# Reshaping a Two-Helix Binder, Change by Change

The target is a DeoR family transcriptional regulator from Enterococcus; the sequence shown may be only one domain of it.

Target sequence: MIENYIEKEIMRQVKLTEYLYECKKLVISDVAKRLDVSFNTIKRDFDRLVFQLEDYIVSYEITKTHMTVWFDTIYTRYDLIKQIYSYSKFLNVCLLYLTDETNYLTIVENEFVSVTKAFQLKKMLNNIL

Starting binder sequence: MSISVSNLIVLVSYLAENAIRAARASGASAAKRARAIELLGKLFKAFFDDDDDDRRRRRRRRR

The predicted pose of the binder on its target:
């Protein structure tokens, strides 16, 4: 249920991070098929992932067919996934709710989103509750 | 795409850790901390999504 409210690209990036953590080297076309997205979508996901996890990565490589990431071994899988979750605007609205702040203006300021988007995110959270 | 139990545990931990951090930083009253724990409990029930258990608990409370 909760996965329906978290941004699809965030959930896909969590899954891609898990694959890279476990296997280190992936065949891009196989990952695209497994996650049911285009080859180019997986390549864009990789670019975003290495940006978001920059401080956790020792090195990375991408070719026409494969992607490889060497994560710093002091970080656990949970450390990496938590970092990806920190980029979810929906989850950050959940955190504001837990601190008793659900004012639309606060959501707009903290998440750099439109008033319409802030209202949508708050409505999505209320549907869970 | 369904969330694995492992990733659900990470999500729960992430929310709990951040809620505790925020409560400590704000100097929140005991009442505010208690409400934050209550709201966290509601989110965890929704995340777990155990319809049979939730239905039994709701029926008992309505009586």
């Amino acid at each position: 249920m909760i996965e329906n409210y978290i941004e699809k690209e965030i959930m896909r990036q969590v899954k891609l991070t898990e694959y890279l953590y476990e296997c280190k080297k992936l065949v891009i076309s196989d990952v695209a098929k497994r996650l049911d997205v285009s080859f180019n979508t997986i390549k864009r996901d990789f670019d975003r992932l290495v940006f978001q996890l920059e401080d956790y990565i020792v090195s990375y490589e991408i070719t026409k067919t494969h992607m490889t990431v060497w994560f710093d071994t002091i970080y656990t899988r949970y450390d990496l996934i938590k970092q990806i979750y920190s980029y979810s605007k929906f989850l950050n609205v959940c955190l504001l709710y837990l601190t008793d702040e659900t004012n639309y203006l606060t959501i707009v300021e903290n998440e750099f989103v439109s008033v319409t988007k802030a209202f949508q995110l708050k409505k999505m959270l209320n549907n869970i509750l | 795409m369904s969330i694995s139990v492992s990733n659900l545990i990470v999500l729960v931990s992430y929310l709990a850790e951040n809620a505790i951090r925020a409560a400590r930083a704000s100097g929140a009253s005991a009442a505010k901390r208690a409400r934050a724990i209550e709201l966290l409990g509601k989110l965890f029930k929704a995340f777990f999504d155990d319809d049979d258990d939730d239905r039994r608990r709701r029926r008992r409370r309505r009586r």

Every structure here is a computed model, and the effect of each change is inferred from how a structure prediction model scores the interface, not from a measurement.

## The helix pair beside L95 and L98

Problem: Call the best design so far the template; at first it is the starting design. In the N18I + L40N variant, N18 on the binder's helix 1 and L40 on its helix 2 are both replaced. In which direction does binding to the target move?

Solution: Binding is predicted to deteriorate, so the template stays as it is. There, the binder's N18 sits against the target's L95, and its L40 against the target's L98. The variant gets no trustworthy placement, so its new contacts cannot be read. A likely reason is that L40N puts a polar amide where a nonpolar side chain met a leucine, but N18I came along with it and may share the blame.

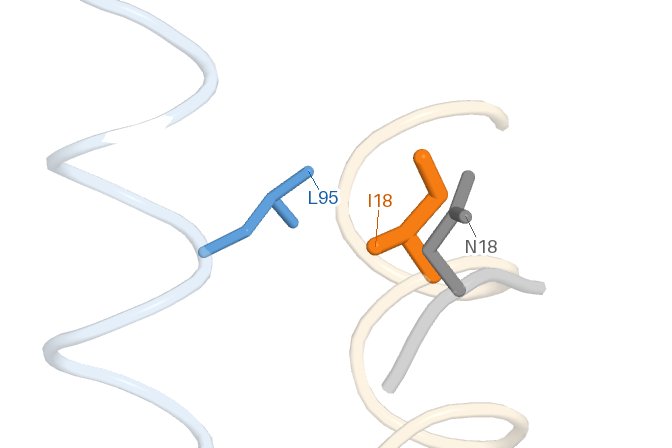
Close-up of N18I, with the old side chain in gray, the new one in orange and the target's L95 in blue. Only one of the repeated predictions is pictured each time, with dashes for its possible hydrogen bonds; some don't hold up in repeat predictions, and the text doesn't count them.

Problem: Helix 2 of the binder also carries L39 and L43. Is L39F + L43F likely to strengthen binding?

Solution: No, it probably weakens it, and neither change is kept. In the template, the binder's L39 rests on the target's Y97 and L98, while L43 rests on L98 and L129. The model cannot settle the variant's side chains with confidence. Phenylalanine is as greasy as leucine but larger, so crowding is a reasonable guess; the pair does not show which ring matters more.

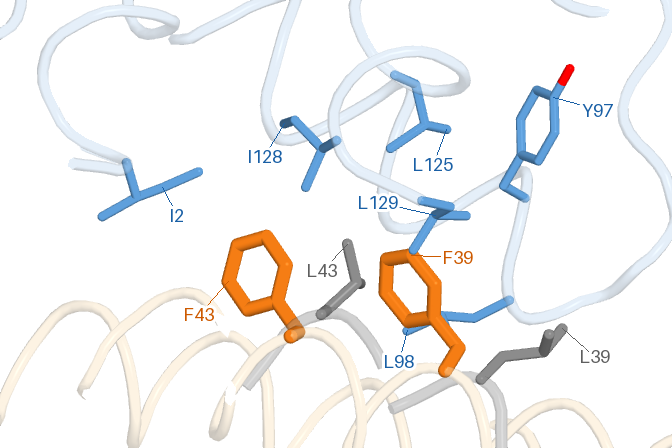
Close-up of L39F and L43F, with target residues including Y97, L98 and L129.

Problem: R35, near the start of the binder's helix 2, forms a salt bridge with the target's D100. If R35N + L39M were made, would binding to the target suffer?

Solution: Yes, binding is expected to suffer, and the template is unchanged. Asparagine has no charge, so R35N gives up the ionic partner for D100. L39M is a milder swap, one flexible nonpolar side chain for another beside the target's Y97 and L98. The lost charge is the more obvious suspect, but the variant has no reliable pose and the two changes are not separated.

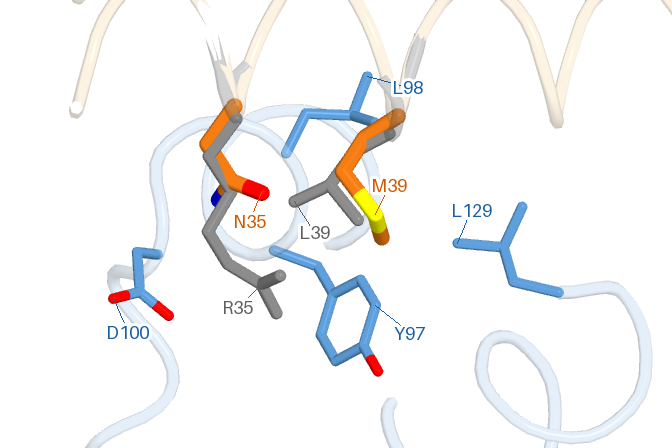
Close-up of R35N and L39M, with the target's Y97, L98, D100 and L129.

## Along helix 1, from R77 to K82

Problem: I'm deciding whether to order the S13E + L40M variant of this binder. S13 is on helix 1, with no steady contact to the target; L40 is the helix 2 residue that meets L98. Does the variant bind better or worse than the template?

Solution: Neither; it is predicted to bind about the same, and the template stays. The binder's new E13 forms a salt bridge with the target's K82, and M40 still covers L98. Meanwhile the binder's S6 loses its hydrogen bond to the target's R77. The new charge pair may add little because K82 already has an ionic partner in the binder's E17.

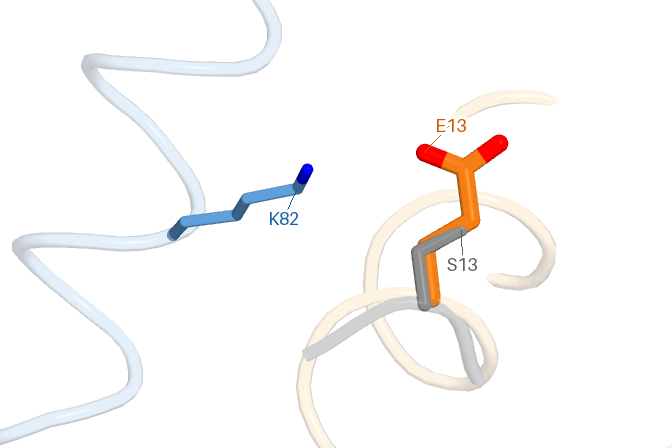
Close-up of S13E, with the target's K82.

Problem: The S6I + F47Y variant alters a polar residue on the binder's helix 1 and an aromatic one on helix 2. Which way does binding to the target go?

Solution: Downward, by the model's estimate, so both changes are dropped. In the template, the binder's S6 hydrogen-bonds to the target's R77, and its F47 lies against the target's I2. Isoleucine cannot make that hydrogen bond, and tyrosine brings a hydroxyl to a nonpolar contact. Either could hurt, and with no dependable pose for the variant, the model does not say which does.

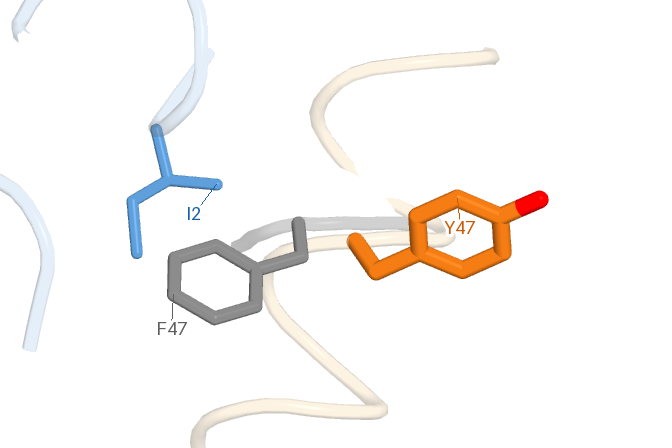
Close-up of F47Y, with the target's I2.

Problem: V10 is a helix 1 residue lying against the target's Y78, I81 and Y85. L39, on helix 2, covers Y97 and L98. Is V10I + L39R likely to strengthen binding?

Solution: Yes, likely: binding is predicted to improve, and both changes are carried forward into a new template. The binder's I10 keeps the same three neighbors with a slightly larger nonpolar side chain. R39 changes more. It still covers the target's Y97 and L98, and it adds a salt bridge with D100 and a side-chain hydrogen bond to the backbone of Y97. The charge match with D100 probably helps, though the gain belongs to the pair. Elsewhere, the binder's N7 now reaches the target's V14, and L43 reaches Y97.

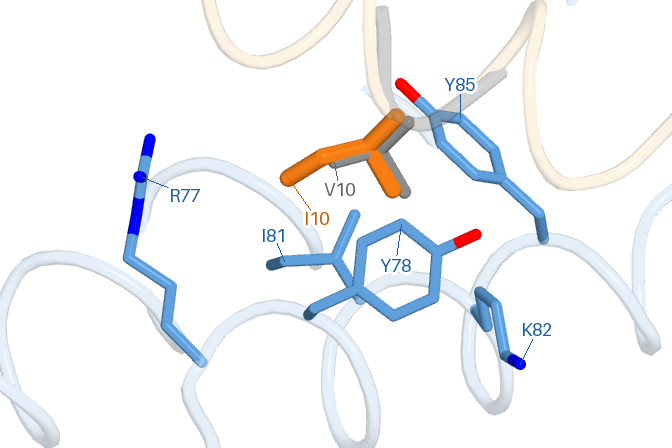
Close-up of V10I, with target residues including Y78, I81, K82 and Y85.

## Both helices against the hydrophobic surface

Problem: L8 on the binder's helix 1 only grazes the target's I2, while L43 on helix 2 sits among C94, Y97 and L98. If L8V + L43M were made, would binding to the target suffer?

Solution: Yes, the prediction is that binding suffers, and the template is kept. The contacts offer only a partial account. The binder's V8 loses its slight touch on I2, and N7 no longer reaches the target's V14, yet M43 keeps all three of L43's neighbors. Nothing here clearly explains the drop or assigns it to one change.

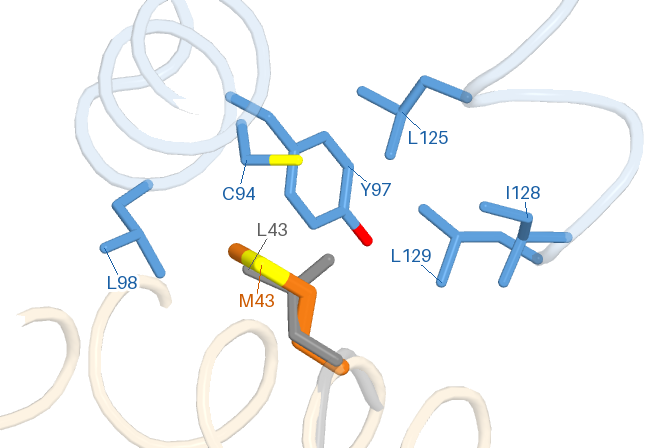
Close-up of L43M, with target residues including C94, Y97 and L98.

Problem: I'm deciding whether to order the Y14W + A22R variant. Y14 is a helix 1 aromatic over the target's K82, Y85, S86 and L95; A22, further along that helix, is only loosely near T99. Does it bind better or worse than the template?

Solution: Better, according to the model, and both changes enter the template. The binder's W14 keeps all four neighbors, adds the target's L91, and hydrogen-bonds through its side chain to the backbone of K82. R22 now lies along L95. The larger aromatic surface of tryptophan is a plausible source of the gain, though A22R was never tested apart from it. The binder's I10 and S13 also pick up contacts with K82, while N7 loses V14 again.

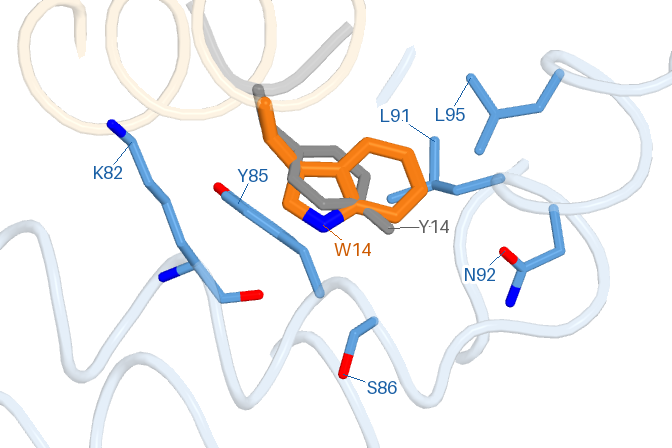
Close-up of Y14W, with target residues including K82, Y85, S86, L91 and L95.

Problem: The S13E + D51F variant puts an acid on helix 1 and an aromatic ring far along helix 2. S13 now hydrogen-bonds to the target's K82; D51 has no steady contact. In which direction does binding to the target change?

Solution: No directional change is predicted, so the template stands. The binder's E13 trades the hydrogen bond to K82 for a salt bridge, replacing one polar link with another. F51 touches the target no more than D51 did. With K82 already paired to the binder's E17, a second acid may simply be redundant.

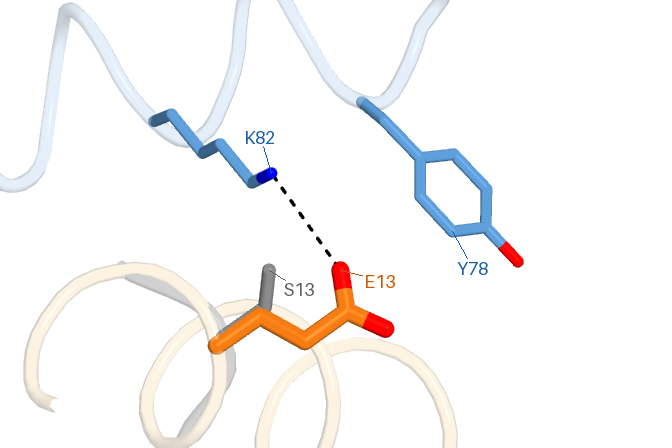
Close-up of S13E, with the target's Y78 and K82.

## The far end of helix 2, at the target's first residues

Problem: D50 on the binder's helix 2 sits by the target's M1 and hydrogen-bonds through its side chain to that residue's backbone. Its neighbor D51 faces no target residue steadily. Is D50L + D51F likely to strengthen binding?

Solution: Yes, it is expected to, and both changes join the template. The binder's L50 gives up M1 and settles against the target's I2 and Y5, so a nonpolar side chain replaces a charged one beside largely nonpolar neighbors. That is the likeliest reason, since F51 still makes no steady contact, but D51F is not excluded as a contributor. Nearby, the binder's own M1 gains a backbone hydrogen bond to the target's E3, and L11 reaches I6. The hydrogen bond from S13 to K82 is lost.

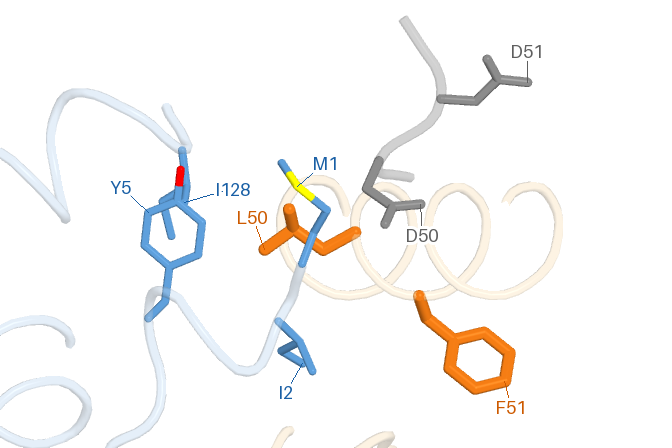
Close-up of D50L and D51F, with target residues including M1, I2 and Y5.

Problem: A46 on the binder's helix 2 rests on the target's I128. D54, further on, covers the target's M1 and hydrogen-bonds to the backbone of I2. If A46G + D54E were made, would binding to the target suffer?

Solution: No, binding is predicted to hold steady, and the template is unchanged. Glycine has no side chain to offer, so G46 scarcely meets I128, but the binder's F47 and L50 both move onto that residue. E54 keeps M1, loses the hydrogen bond to I2 and comes close to the target's E3, which has the same negative charge. The contacts gained may offset those lost, including F47's hold on I2.

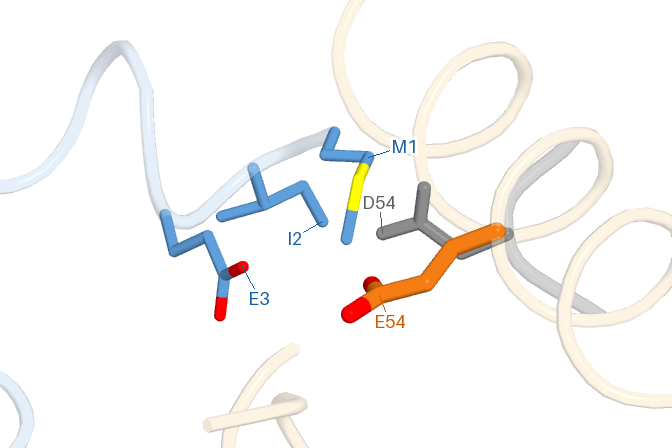
Close-up of D54E, with the target's M1, I2 and E3.

## Helix 1's inner face and the binder's leading loop

Problem: I'm deciding whether to order the L15Y + R22E variant. Both residues are on the binder's helix 1, and both lie against the target's L95. Does it bind better or worse than the template?

Solution: Far worse, the model predicts, and neither change is kept. On paper Y15 looks busy: it touches the target's L91, C94 and L95 and hydrogen-bonds to the backbone of L91. E22 shifts from L95 to T99. Yet the binder's L11 loses I6, and F47 loses both I2 and I6. The bulkier, polar Y15 may disturb the surrounding fit, but R22E also reverses a charge, and the two effects cannot be told apart.

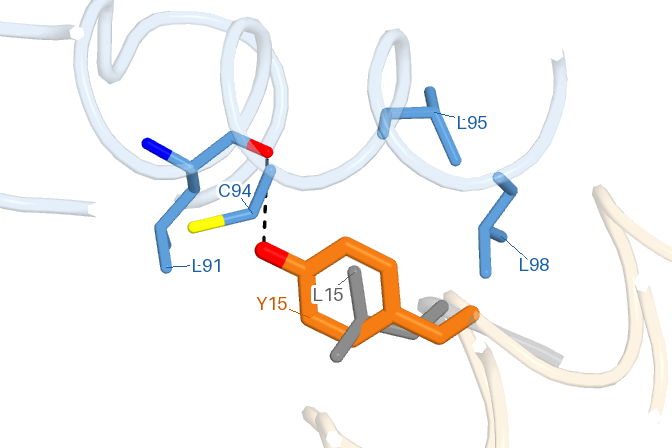
Close-up of L15Y, with the target's L91, C94, L95 and L98.

Problem: The M1L + S2V variant alters the loop at the very start of the binder. M1 covers the target's M11, R12 and K15; S2 has only faint contacts. Which way does binding to the target go?

Solution: Neither way, by prediction, so the template remains. The binder's L1 keeps its backbone hydrogen bond to the target's E3 and its hold on M11 and R12, but lets go of K15. The backbone of V2 then hydrogen-bonds to K15. On helix 2, F47 and L50 gain I128 while F47 loses C94. Leucine and methionine are both nonpolar, which fits the small effect.

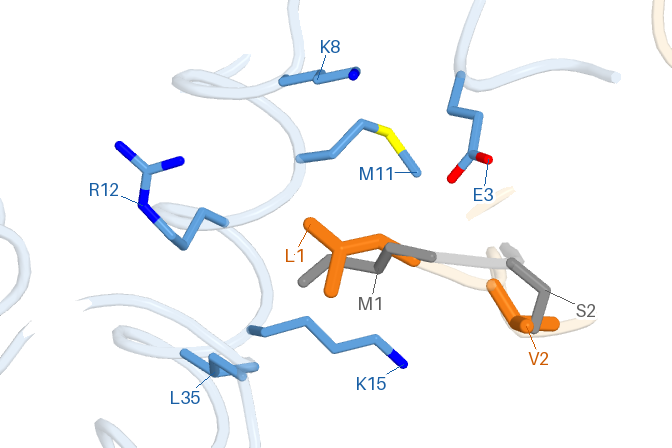
Close-up of M1L and S2V, with target residues including E3, M11, R12 and K15.

Problem: S2V returns, now joined by a change near the end of helix 2. Is S2V + D54E likely to strengthen binding?

Solution: No, it is probably neutral, and the template is kept. The binder's V2 only brushes the target's E3. E54 still covers the target's M1 but drops the side-chain hydrogen bond to the backbone of I2. Because E54 retains the negative charge and the M1 contact, that one bond may count for little.

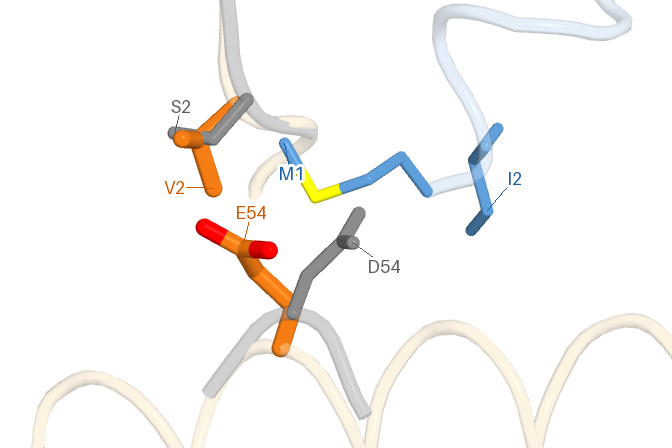
Close-up of S2V and D54E, with the target's M1 and I2.

## The polar rim around T99 to E101

Problem: S13 now makes only slight contact with the target's K82, and S26, late in the binder's helix 1, has no steady contact. If S13E + S26R were made, would binding to the target suffer?

Solution: No, it is predicted to stay about level, and the template does not change. The binder's E13 pairs with K82, and R26 pairs with the target's E101, as does R22. Against these new salt bridges, N7 loses its hydrogen bond to the target's R77, and L15 loses L95. Added charge pairs may be paid for by those losses.

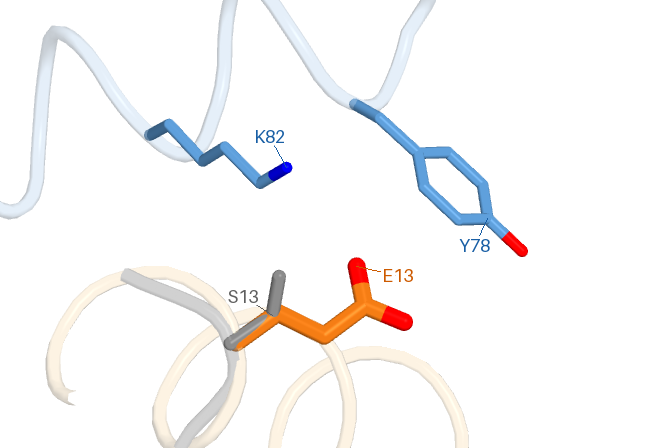
Close-up of S13E, with the target's Y78 and K82.

Problem: I'm deciding whether to order the L40E + L43F variant, which alters two leucines on the binder's helix 2. L40 covers the target's L98; L43 covers C94, Y97 and L98. Does it bind better or worse than the template?

Solution: Far worse, as modelled, so both leucines stay. The binder's E40 nearly loses L98, as might be expected of an acid facing a leucine. F43 keeps its neighbors and even adds L125. Backbone hydrogen bonds from the binder's M1 to E3 and from N7 to Y85 disappear, while L15 and A19 shift onto L98. The charge at position 40 is a likely cause, but L43F may add to the damage.

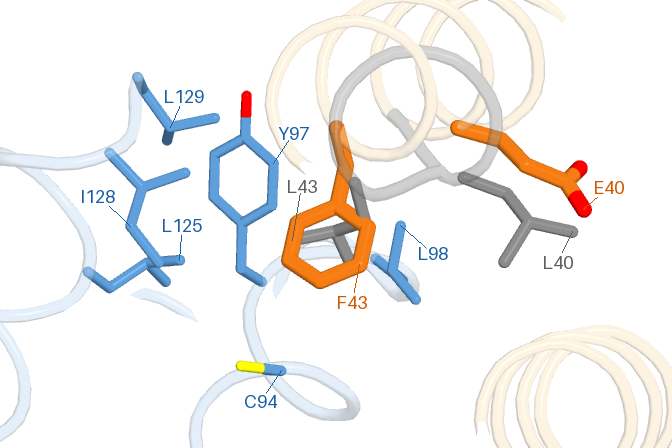
Close-up of L40E and L43F, with target residues including C94, Y97, L98 and L125.

Problem: The S26R + A36S variant makes two polar swaps, one on each helix. S26 has no steady contact, and A36 has a marginal one with the target's L98. In which direction does binding to the target change?

Solution: No change in direction is predicted, and the template holds. The binder's R26 covers the target's T99 and hydrogen-bonds to it. S36 hydrogen-bonds through its side chain to the backbone of L98, and S13 regains its hydrogen bond to K82. Polar links like these may gain little overall if the groups were already satisfied by water.

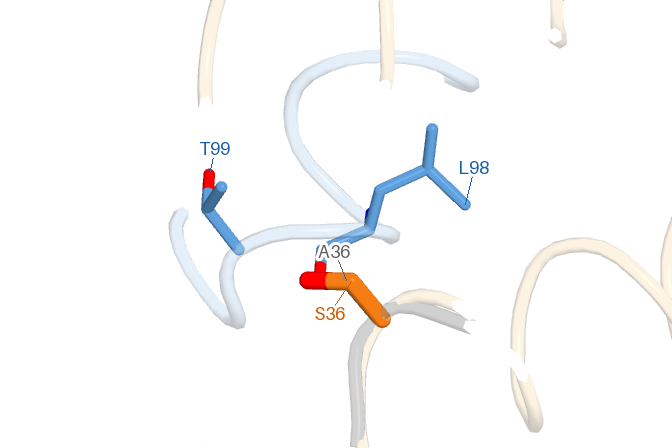
Close-up of A36S, with the target's L98 and T99.

Problem: S26R comes up again, this time with R61, in the arginine-rich tail of the binder, turned into alanine. Is S26R + R61A likely to strengthen binding?

Solution: No, it is probably neutral, and the template is not replaced. The binder's R26 covers T99, hydrogen-bonds to it and forms a salt bridge with the target's E101. Position 61 has no steady contact before or after. R39 loses some of its contact with D100, and F47 loses I2, which may cancel what R26 adds.

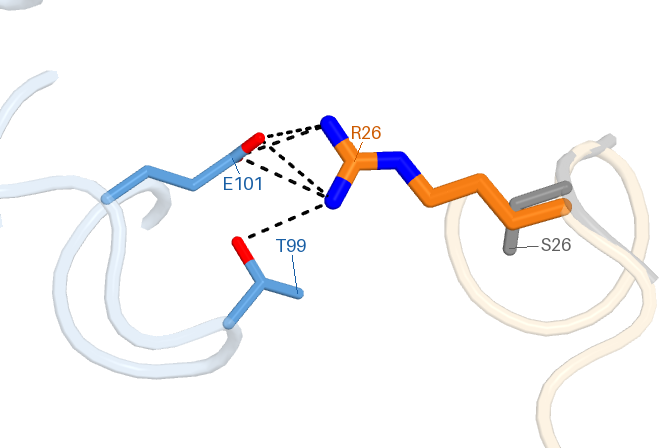
Close-up of S26R, with the target's T99 and E101.

## The design that comes out on top

The best design overall is the template formed by V10I + L39R, then Y14W + A22R, then D50L + D51F. It is predicted to bind far better than the starting design, and its modelled interface is confident.

Final binder sequence: MSISVSNLIILVSWLAENAIRRARASGASAAKRARAIERLGKLFKAFFDLFDDDRRRRRRRRR

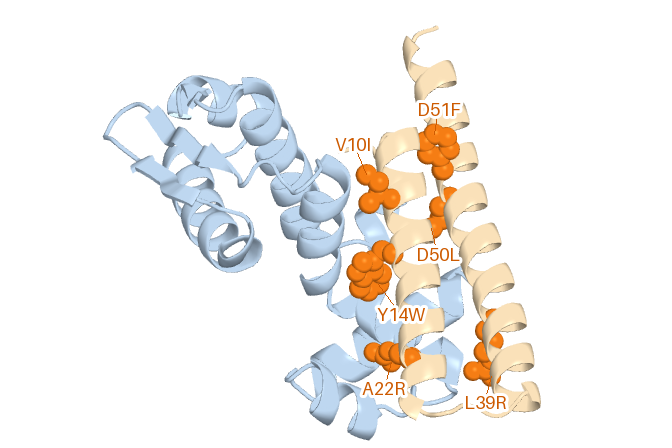
The whole final complex, with the target in pale blue, the binder in pale orange and the side chains that differ from the start as orange spheres.

## What this target wants from a binder

The predictions favor a nonpolar core on both helices. On helix 1, that means isoleucine at position 10 beside the target's Y78, I81 and Y85, and tryptophan at 14 over K82, Y85, L91 and L95. On helix 2, position 40 needs a nonpolar side chain against L98: methionine is tolerated, while the variants with asparagine or glutamate there both fall. Leucine is the safest choice at 43, since every variant that replaces it is predicted to be worse, always alongside another change. Phenylalanine at 47 and leucine at 50 suit the nonpolar patch that includes the target's I2.

Charge pays best where it meets an opposite charge without giving up nonpolar cover. Arginine at 39 does this, covering Y97 and L98 while pairing with D100. Extra salt bridges at the edges, from glutamate at 13 or arginine at 26, are predicted to be neutral each time they appear.

Avoid acids or amides facing L98, and be wary of tyrosine at 15 or 47. More contacts do not guarantee a better prediction. Because changes arrived in pairs, each of these lessons is a lead to test one change at a time.